# Editing a minibinder against a clostridial LysM protein

The starting design is a 69-residue minibinder that meets its target with an N-terminal loop and two helices. The target is a LysM peptidoglycan-binding domain-containing protein from Clostridia.

Target sequence: MKRQLPPCPGGVYWEVAYGDTLYEIARATNVPLKVLIAANPNVNPQNLQVGQQICIPDCPSGVFWEVAPGDTLYKISQATKKPLDRILAANPGIEPENLQVGQFICIPE

Starting binder: GSRMYTYEDYDDIMFRILDELQEKYGLSPEQAREVMADYDFEVASVDDDMSEAELHALIEAIVRRVLAR

Backbone model:
């Protein structure tokens, strides 16, 4: 039984109800499905449990960057023209030296 | 390389396709949930460069697989 919440820095939780899917949660929250799945790496989409807590990332701009091989926050800052400190603030808990390919970075307004 | 994602750029086509296929095949609510769960499991393999026709074929294959159960 999961009594502790999974990490969800800067975001909110969705409590799974009977019949929920990540597909429908993404649709209801306007979070891209790929982003939602990446934010919940330990969730099995084929076996959601009633009461399970799903992390819903909060990104006010609605714009994400998908990390590719060789990306750094410095390069992302240059490409997006957003200051690095703004990117860090928009992504609480990010590990700048350990970005994972396929990780989604919220790009601030 | 790397590229930006927005909600509308990547999910709207997917939602429309499944809405259409639910109606075409008359999926029950349970069958529709099975299709969604299977798609959610497979979504990491969906190439962002897939054409709408390719995505339609992928989702329809999932629908047909669920109907065959």
């Amino acid at each position: 039984m999961k009594r502790q919440l999974p990490p969800c820095p800067g975001g909110v939780y969705w409590e799974v109800a009977y019949g929920d899917t990540l597909y429908e949660i993404a649709r209801a929250t306007n979070v891209p499905l790929k982003v939602l799945i990446a934010a919940n790496p330990n969730v099995n989409p084929q076996n959601l449990q009633v009461g399970q807590q799903i992390c819903i990332p909060d990104c006010p701009s609605g714009v994400f960057w998908e990390v590719a091989p060789g990306d750094t926050l410095y390069k992302i800052s240059q490409a997006t023209k957003k200051p690095l400190d703004r990117i860090l603030a928009a992504n609480p808990g990010i590990e700048p030296e350990n970005l994972q390919v396929g990780q989604f970075i919220c790009i601030p307004e | 390389g790397s590229r930006m994602y927005t909600y509308e750029d990547y999910d709207d086509i997917m939602f429309r396709i499944l809405d259409e296929l639910q109606e075409k095949y008359g999926l029950s609510p349970e069958q529709a949930r099975e299709v969604m769960a299977d798609y959610d499991f497979e979504v990491a393999s969906v190439d962002d460069d897939m054409s709408e026709a390719e995505l339609h074929a992928l989702i329809e294959a999932i629908v047909r697989r669920v109907l065959a159960r």

The binder's opening loop pairs backbone to backbone with the strand holding target F64 and E66. Its helices lie against target Y23 and L33, and binder D19 and D48 form salt bridges with target R27 and K34, respectively. All structures and outcomes here are model predictions, untested in the lab.

Each step edits the binder and is compared with the baseline, the best design up to that point.

## Step 1: D11F/F15Y

In helix 1, binder D11 rests on target P32 and hydrogen-bonds to the target L33 backbone, while binder F15 lies against target Y23 and R27. The variant scores far below the baseline, with no reliable placement on the target. Phenylalanine cannot make aspartate's side-chain hydrogen bond, which may matter, though the added hydroxyl at 15 could also contribute.

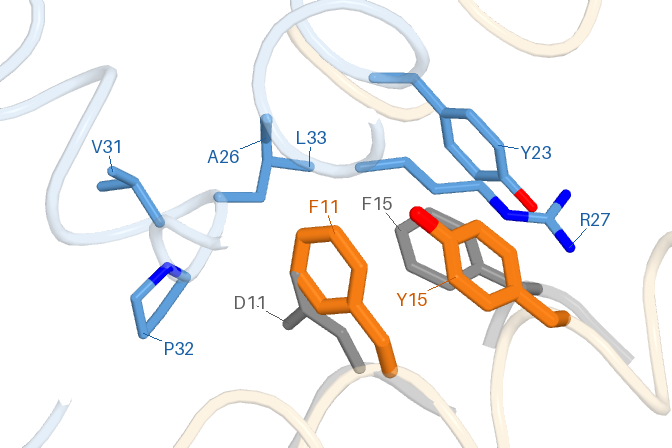
D11F/F15Y near target Y23, R27, P32 and L33, with old side chains gray, new ones orange and target residues blue. Each close-up shows one of several predicted models, with close polar atoms joined by dashes; the text follows the consensus of the predictions, so the two can differ.

## Step 2: S2N/M14R/R33Y/D40G

Binder S2 has no consistent partner, M14 touches target Y23 and L33, and R33 touches target G19. Binder D40, in helix 2, hydrogen-bonds to the backbone of target L22 and Y23. Predicted affinity is much lower, and the binding mode becomes uncertain. Removing D40's carboxylate and putting a charge into M14's hydrophobic site are both plausible causes.

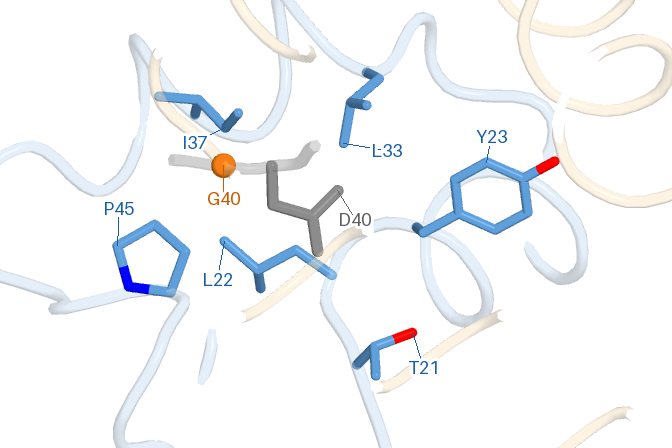
D40G near target L22, Y23 and L33, with the variant overlaid on the earlier pose.

## Step 3: G1M/S2Y/M14L

Binder G1 and S2 make no lasting target contact, while M14 sits against target Y23 and L33. These edits are predicted to weaken binding sharply, and no dependable pose emerges. Branched leucine may fit less well than flexible methionine, but the bulkier terminus cannot be excluded.

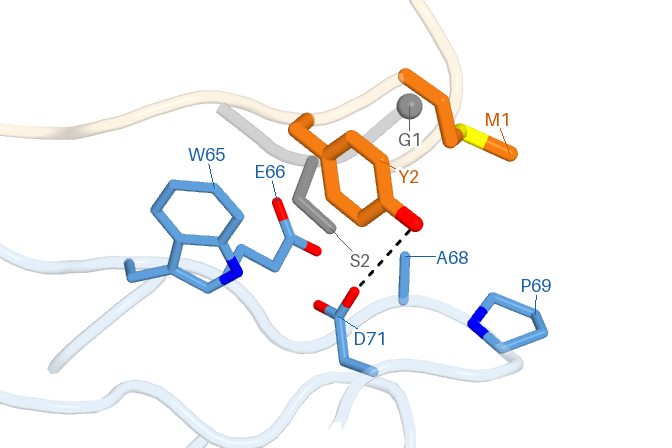
G1M/S2Y near target W65, E66 and P69.

## Step 4: F15Q/A37F/Y39F/D48E

Binder F15 and Y39 both touch target Y23, A37 grazes target T21, P45 and Q46, and D48 pairs with target K34. The result scores well below the baseline and leaves the docking unresolved. Losing the ring at 15 or crowding the interface at 37 could be responsible.

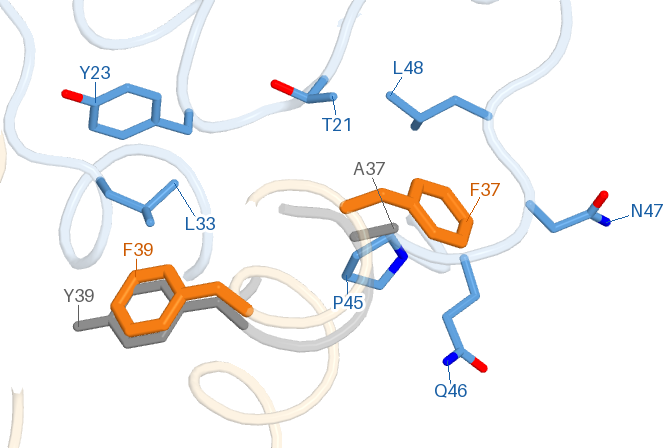
A37F/Y39F near target Y23, L33, P45 and Q46.

## Step 5: R33E/D40F

Binder R33 leans on target G19, and D40 holds the backbone of target L22 and Y23. The pair is predicted to diminish binding greatly, again without a trustworthy pose. Backbone NH groups at the start of a helix suit a carboxylate, so D40F is a natural suspect, although the charge reversal at 33 comes with it.

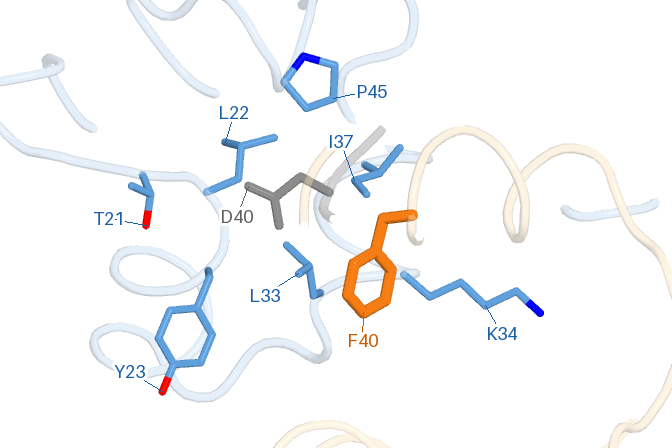
D40F near target L22, Y23, L33 and P45.

## Step 6: M4I/I13K

Binder M4, in the opening loop, touches target V63, W65 and T80, while I13 in helix 1 has no regular partner. Predicted affinity is higher, and both edits enter the baseline. Binder I4 keeps target V63 and W65 but not T80, and K13 stays off the target. The contacts don't explain the gain, though isoleucine's preference for extended backbone may help beside the target strand.

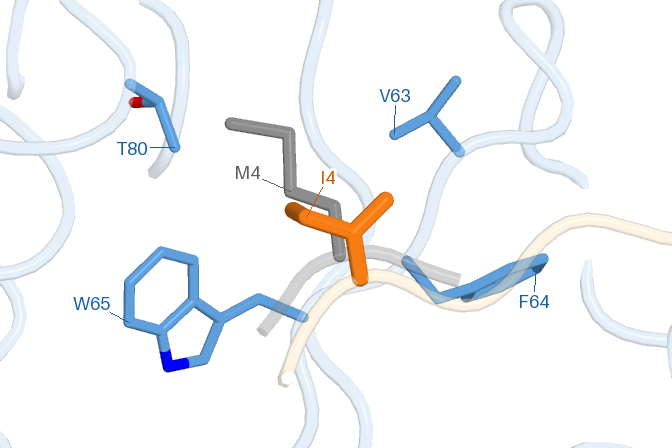
M4I near target V63, W65 and T80.

## Step 7: I4P/D38E

Binder I4 lies on target V63 and W65, and D38 hydrogen-bonds to target Q46. This variant scores below the baseline. Binder P4 only skims target V63 and F64, E38 loses the hydrogen bond, and binder R3 loses its backbone bond to target E66. Proline probably disturbs the strand pairing, and glutamate may be too long for its site.

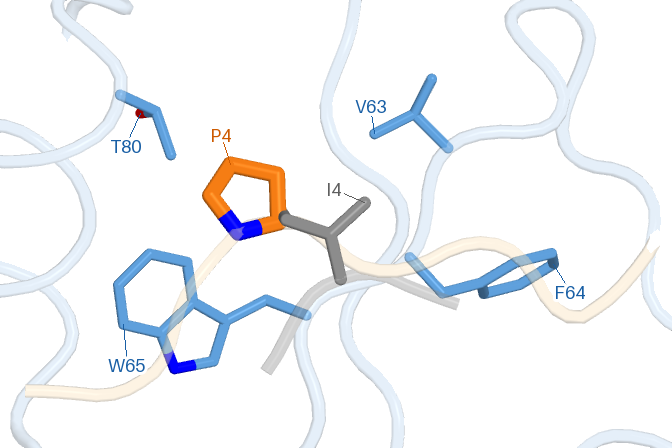
I4P near target V63, F64 and W65.

## Step 8: F15V/D38N/F41H/V43Q

Binder F15 contacts target Y23 and R27, D38 and F41 meet target Q46, and V43 nestles among target L33, K34 and I37. Together the edits are predicted to weaken binding severely, and the model cannot settle on a placement. Shrinking 15 and making 43 polar may both cost hydrophobic contact.

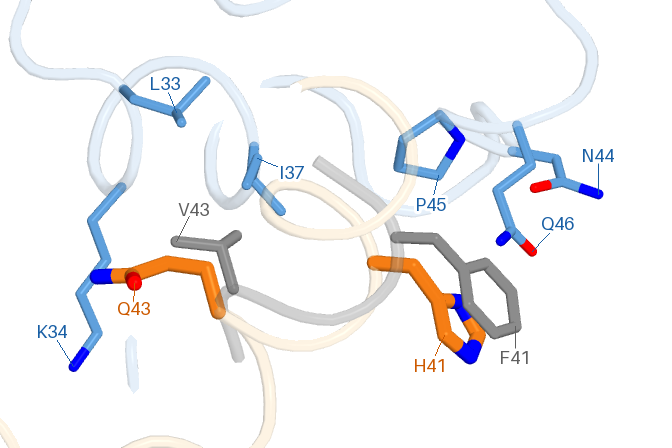
F41H/V43Q near target L33, K34, I37 and Q46.

## Step 9: R3H/M36E/F41A

Binder R3 touches target W65 and bonds to the target E66 backbone, M36 covers target T21, Y23 and E24, and F41 touches target Q46. Predicted affinity is essentially unchanged, so the baseline stays. Binder H3 keeps the backbone bond, and A41 still reaches target Q46. Binder E36 gains a hydrogen bond to target T21, perhaps offset by the like charge of target E24.

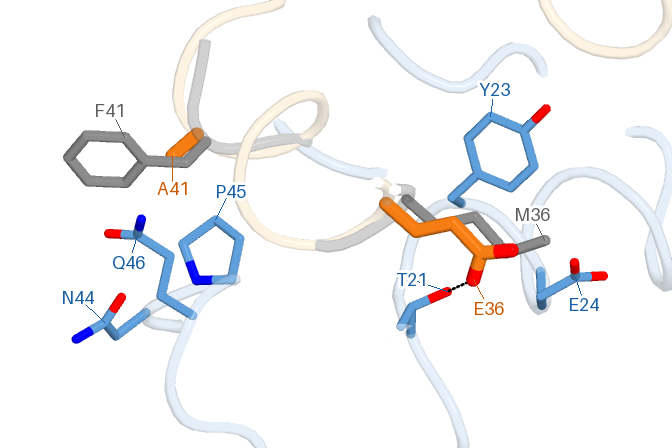
M36E/F41A near target T21, E24 and Q46.

## Step 10: E8Y/Y10F/M36E/A44M

Binder E8, Y10 and A44 have no persistent target contacts, while M36 lies over target T21, Y23 and E24. The combination is predicted to boost binding and becomes the baseline.

Binder Y8 hydrogen-bonds to the target N30 backbone and touches target G62. Binder M44 reaches target K34 and I37, as V43 gives up the latter. Binder E36 again bonds to target T21, and F10 stays clear. Since M36E also appears in the neutral step 9, the new contacts at 8 and 44 are the likelier contributors.

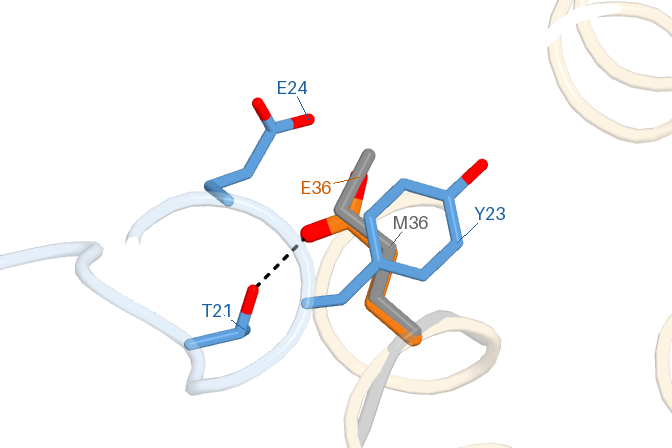
M36E near target T21, Y23 and E24.

## Step 11: Y8Q/M14W/D40W/D47Y

Binder Y8 engages target N30, M14 and D40 both contact target Y23 and L33, and D47 brushes target K34. The variant scores far below the baseline, with no credible bound arrangement. Two tryptophans probably overfill the middle of the interface, and D40's side-chain hydrogen bonds are forfeited too.

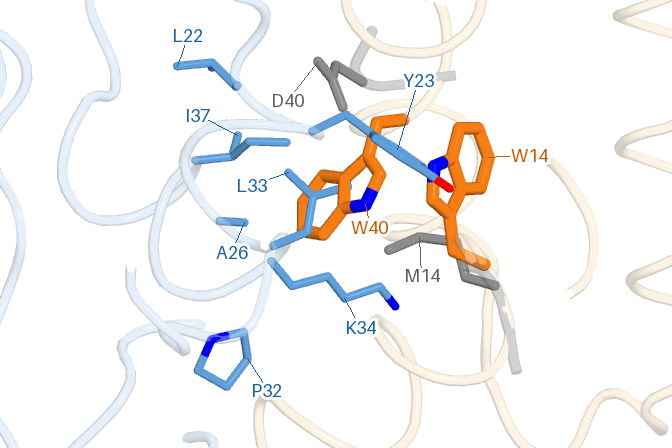
M14W/D40W near target L22, Y23 and L33, with the variant superimposed on the earlier pose.

## Step 12: R3F/V43E

Binder R3 now only grazes target W65 and E66, and V43 sits against target L33 and K34. Predicted affinity is far lower. The opening loop slips register: binder F3 occupies the patch of target V63, W65 and T80, while binder S2 and I4 pair with the backbone of target E66 and F64. Binder E43 lies against target L33, K34 and I37. Either the slip or a charge beside hydrophobic residues could explain the drop.

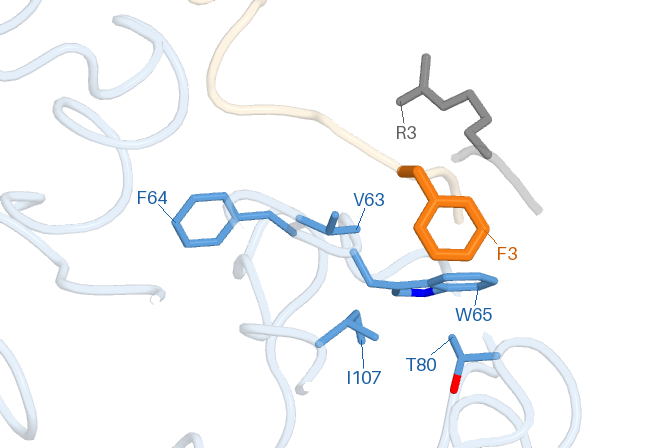
R3F near target V63, W65 and T80, with the old binder overlaid on the new pose.

## Step 13: D11I/A37S

Binder D11 touches target P32 and bonds to the target L33 backbone, and A37 touches target Q46. These edits are predicted to diminish binding markedly. Binder I11 keeps target P32 but loses the hydrogen bond, while S37 makes only glancing contacts. As in step 1, a backbone group left without its partner is a likely cost.

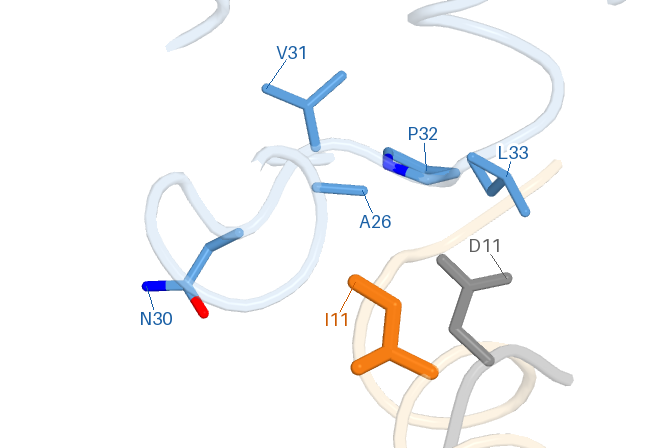
D11I near target P32 and L33.

## Step 14: R3A/R33Y/E36D/A37S

Binder R3 skims target W65 and E66, R33 touches target G19 and T21, E36 bonds to target T21, and A37 meets target Q46. The set scores below the baseline. The new residues keep nearly all these contacts, though binder D36 no longer touches target E24 and D40 loses target L33. No clear cause stands out. Because A37S recurs here with a smaller penalty, D11I looks more responsible for step 13.

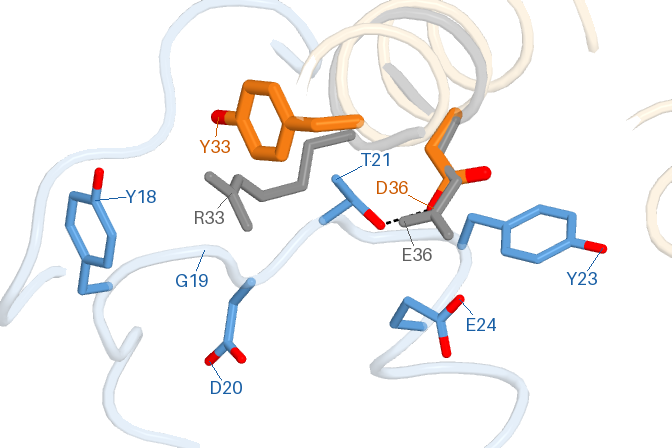
R33Y/E36D near target G19, T21, Y23 and E24.

## Step 15: Y8K/E36N

Binder Y8 contacts target N30 and G62, and E36 hydrogen-bonds to target T21. Predicted affinity is much lower. Binder K8 finds no stable partner, N36 loses the hydrogen bond, and binder R33, A37 and Y39 each shed a contact. Helix 2 seems less well seated, but the two edits cannot be separated.

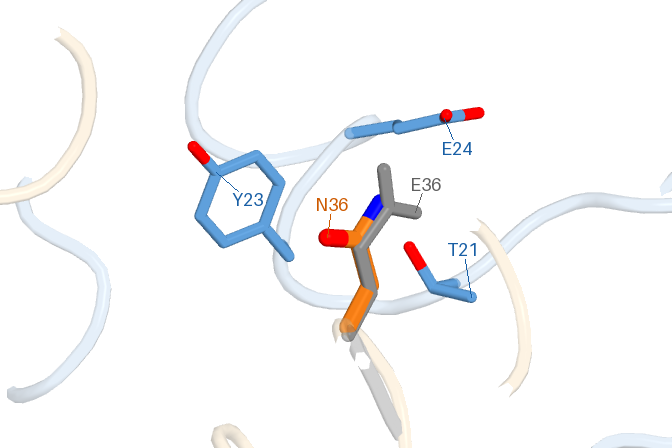
E36N near target T21, Y23 and E24.

## Step 16: R3H/Y7G

Binder R3 lightly touches target W65 and E66, while Y7, also in the opening loop, spreads over target P32, K34, V35 and F104. The pair is predicted to strengthen binding and is carried forward. Binder H3 rests on target W65 and restores the backbone bond to target E66. Binder G7 only brushes target P32, and D11 loses its contact with that proline. Glycine may let the loop relax into its strand pairing, since R3H brings no net gain in step 9, where Y7 remains.

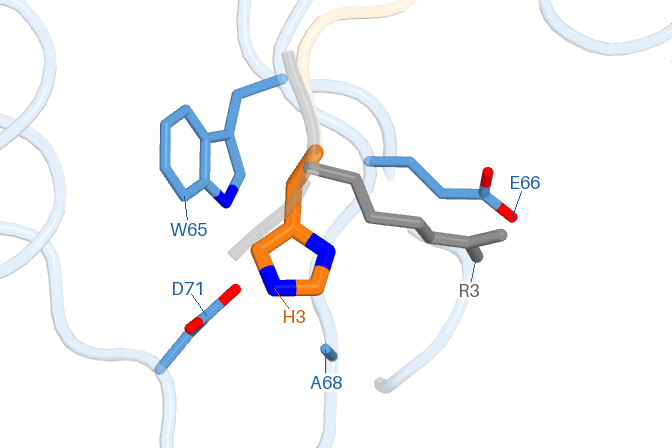
R3H near target W65, E66 and A68.

## Step 17: L18M/Y39F/F41A

Binder L18 touches target Y23, Y39 touches target Y23 and L33, and F41 touches target Q46. This variant scores above the baseline and replaces it. Binder M18 and A41 keep the same partners, while F39 retains only target L33. Binder D11 regains target P32, Y8 stops resting on target N30, and M14 loses a backbone bond to target Y23. The contacts offer no clear explanation, but Y39F now seems an unlikely sole cause of the loss in step 4.

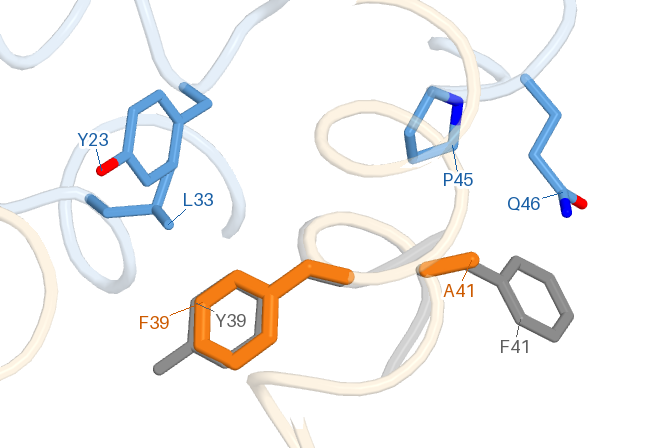
Y39F/F41A near target Y23, L33 and Q46.

## What the predictions favor

The best design overall comes from step 17 and carries R3H/M4I/Y7G/E8Y/Y10F/I13K/L18M/M36E/Y39F/F41A/A44M. It scores far above the start, and its modelled interface is confident.

Final binder: GSHIYTGYDFDDKMFRIMDELQEKYGLSPEQAREVEADFDAEVMSVDDDMSEAELHALIEAIVRRVLAR

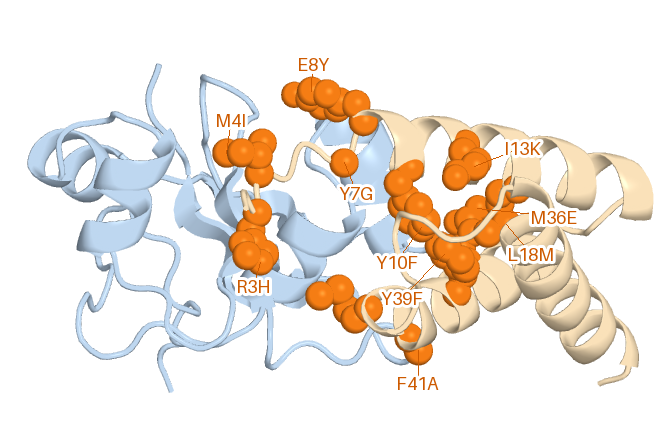
The final complex, with the target pale blue, the binder pale orange and side chains that differ from the start as orange spheres.

Since every step combines edits, the preferences at single positions are inferences. The predictions favor aspartate at binder 11 and 40, where it bonds to the backbone of target L33 and of target L22 and Y23, respectively. Every variant replacing either scores far lower. The same holds for binder M14 and F15, which join M18 and F39 in a hydrophobic cover over target Y23 and L33. Nonpolar side chains at binder 43 and 44 extend that cover to target K34 and I37.

Along the target strand, the favored loop has histidine at 3, isoleucine at 4 and glycine at 7, with binder H3 and Y5 making the backbone pairing. Around the edge, binder E36 and D38 hydrogen-bond to target T21 and Q46, and the salt bridges from binder D19 and D48 to target R27 and K34 persist. Alanine is enough at binder 41.

The models argue against bulky or hydrophobic replacements for the two backbone-binding aspartates, polar residues at 43, a large residue at 37, and edits that disturb the loop's pairing, such as proline at 4 or phenylalanine at 3.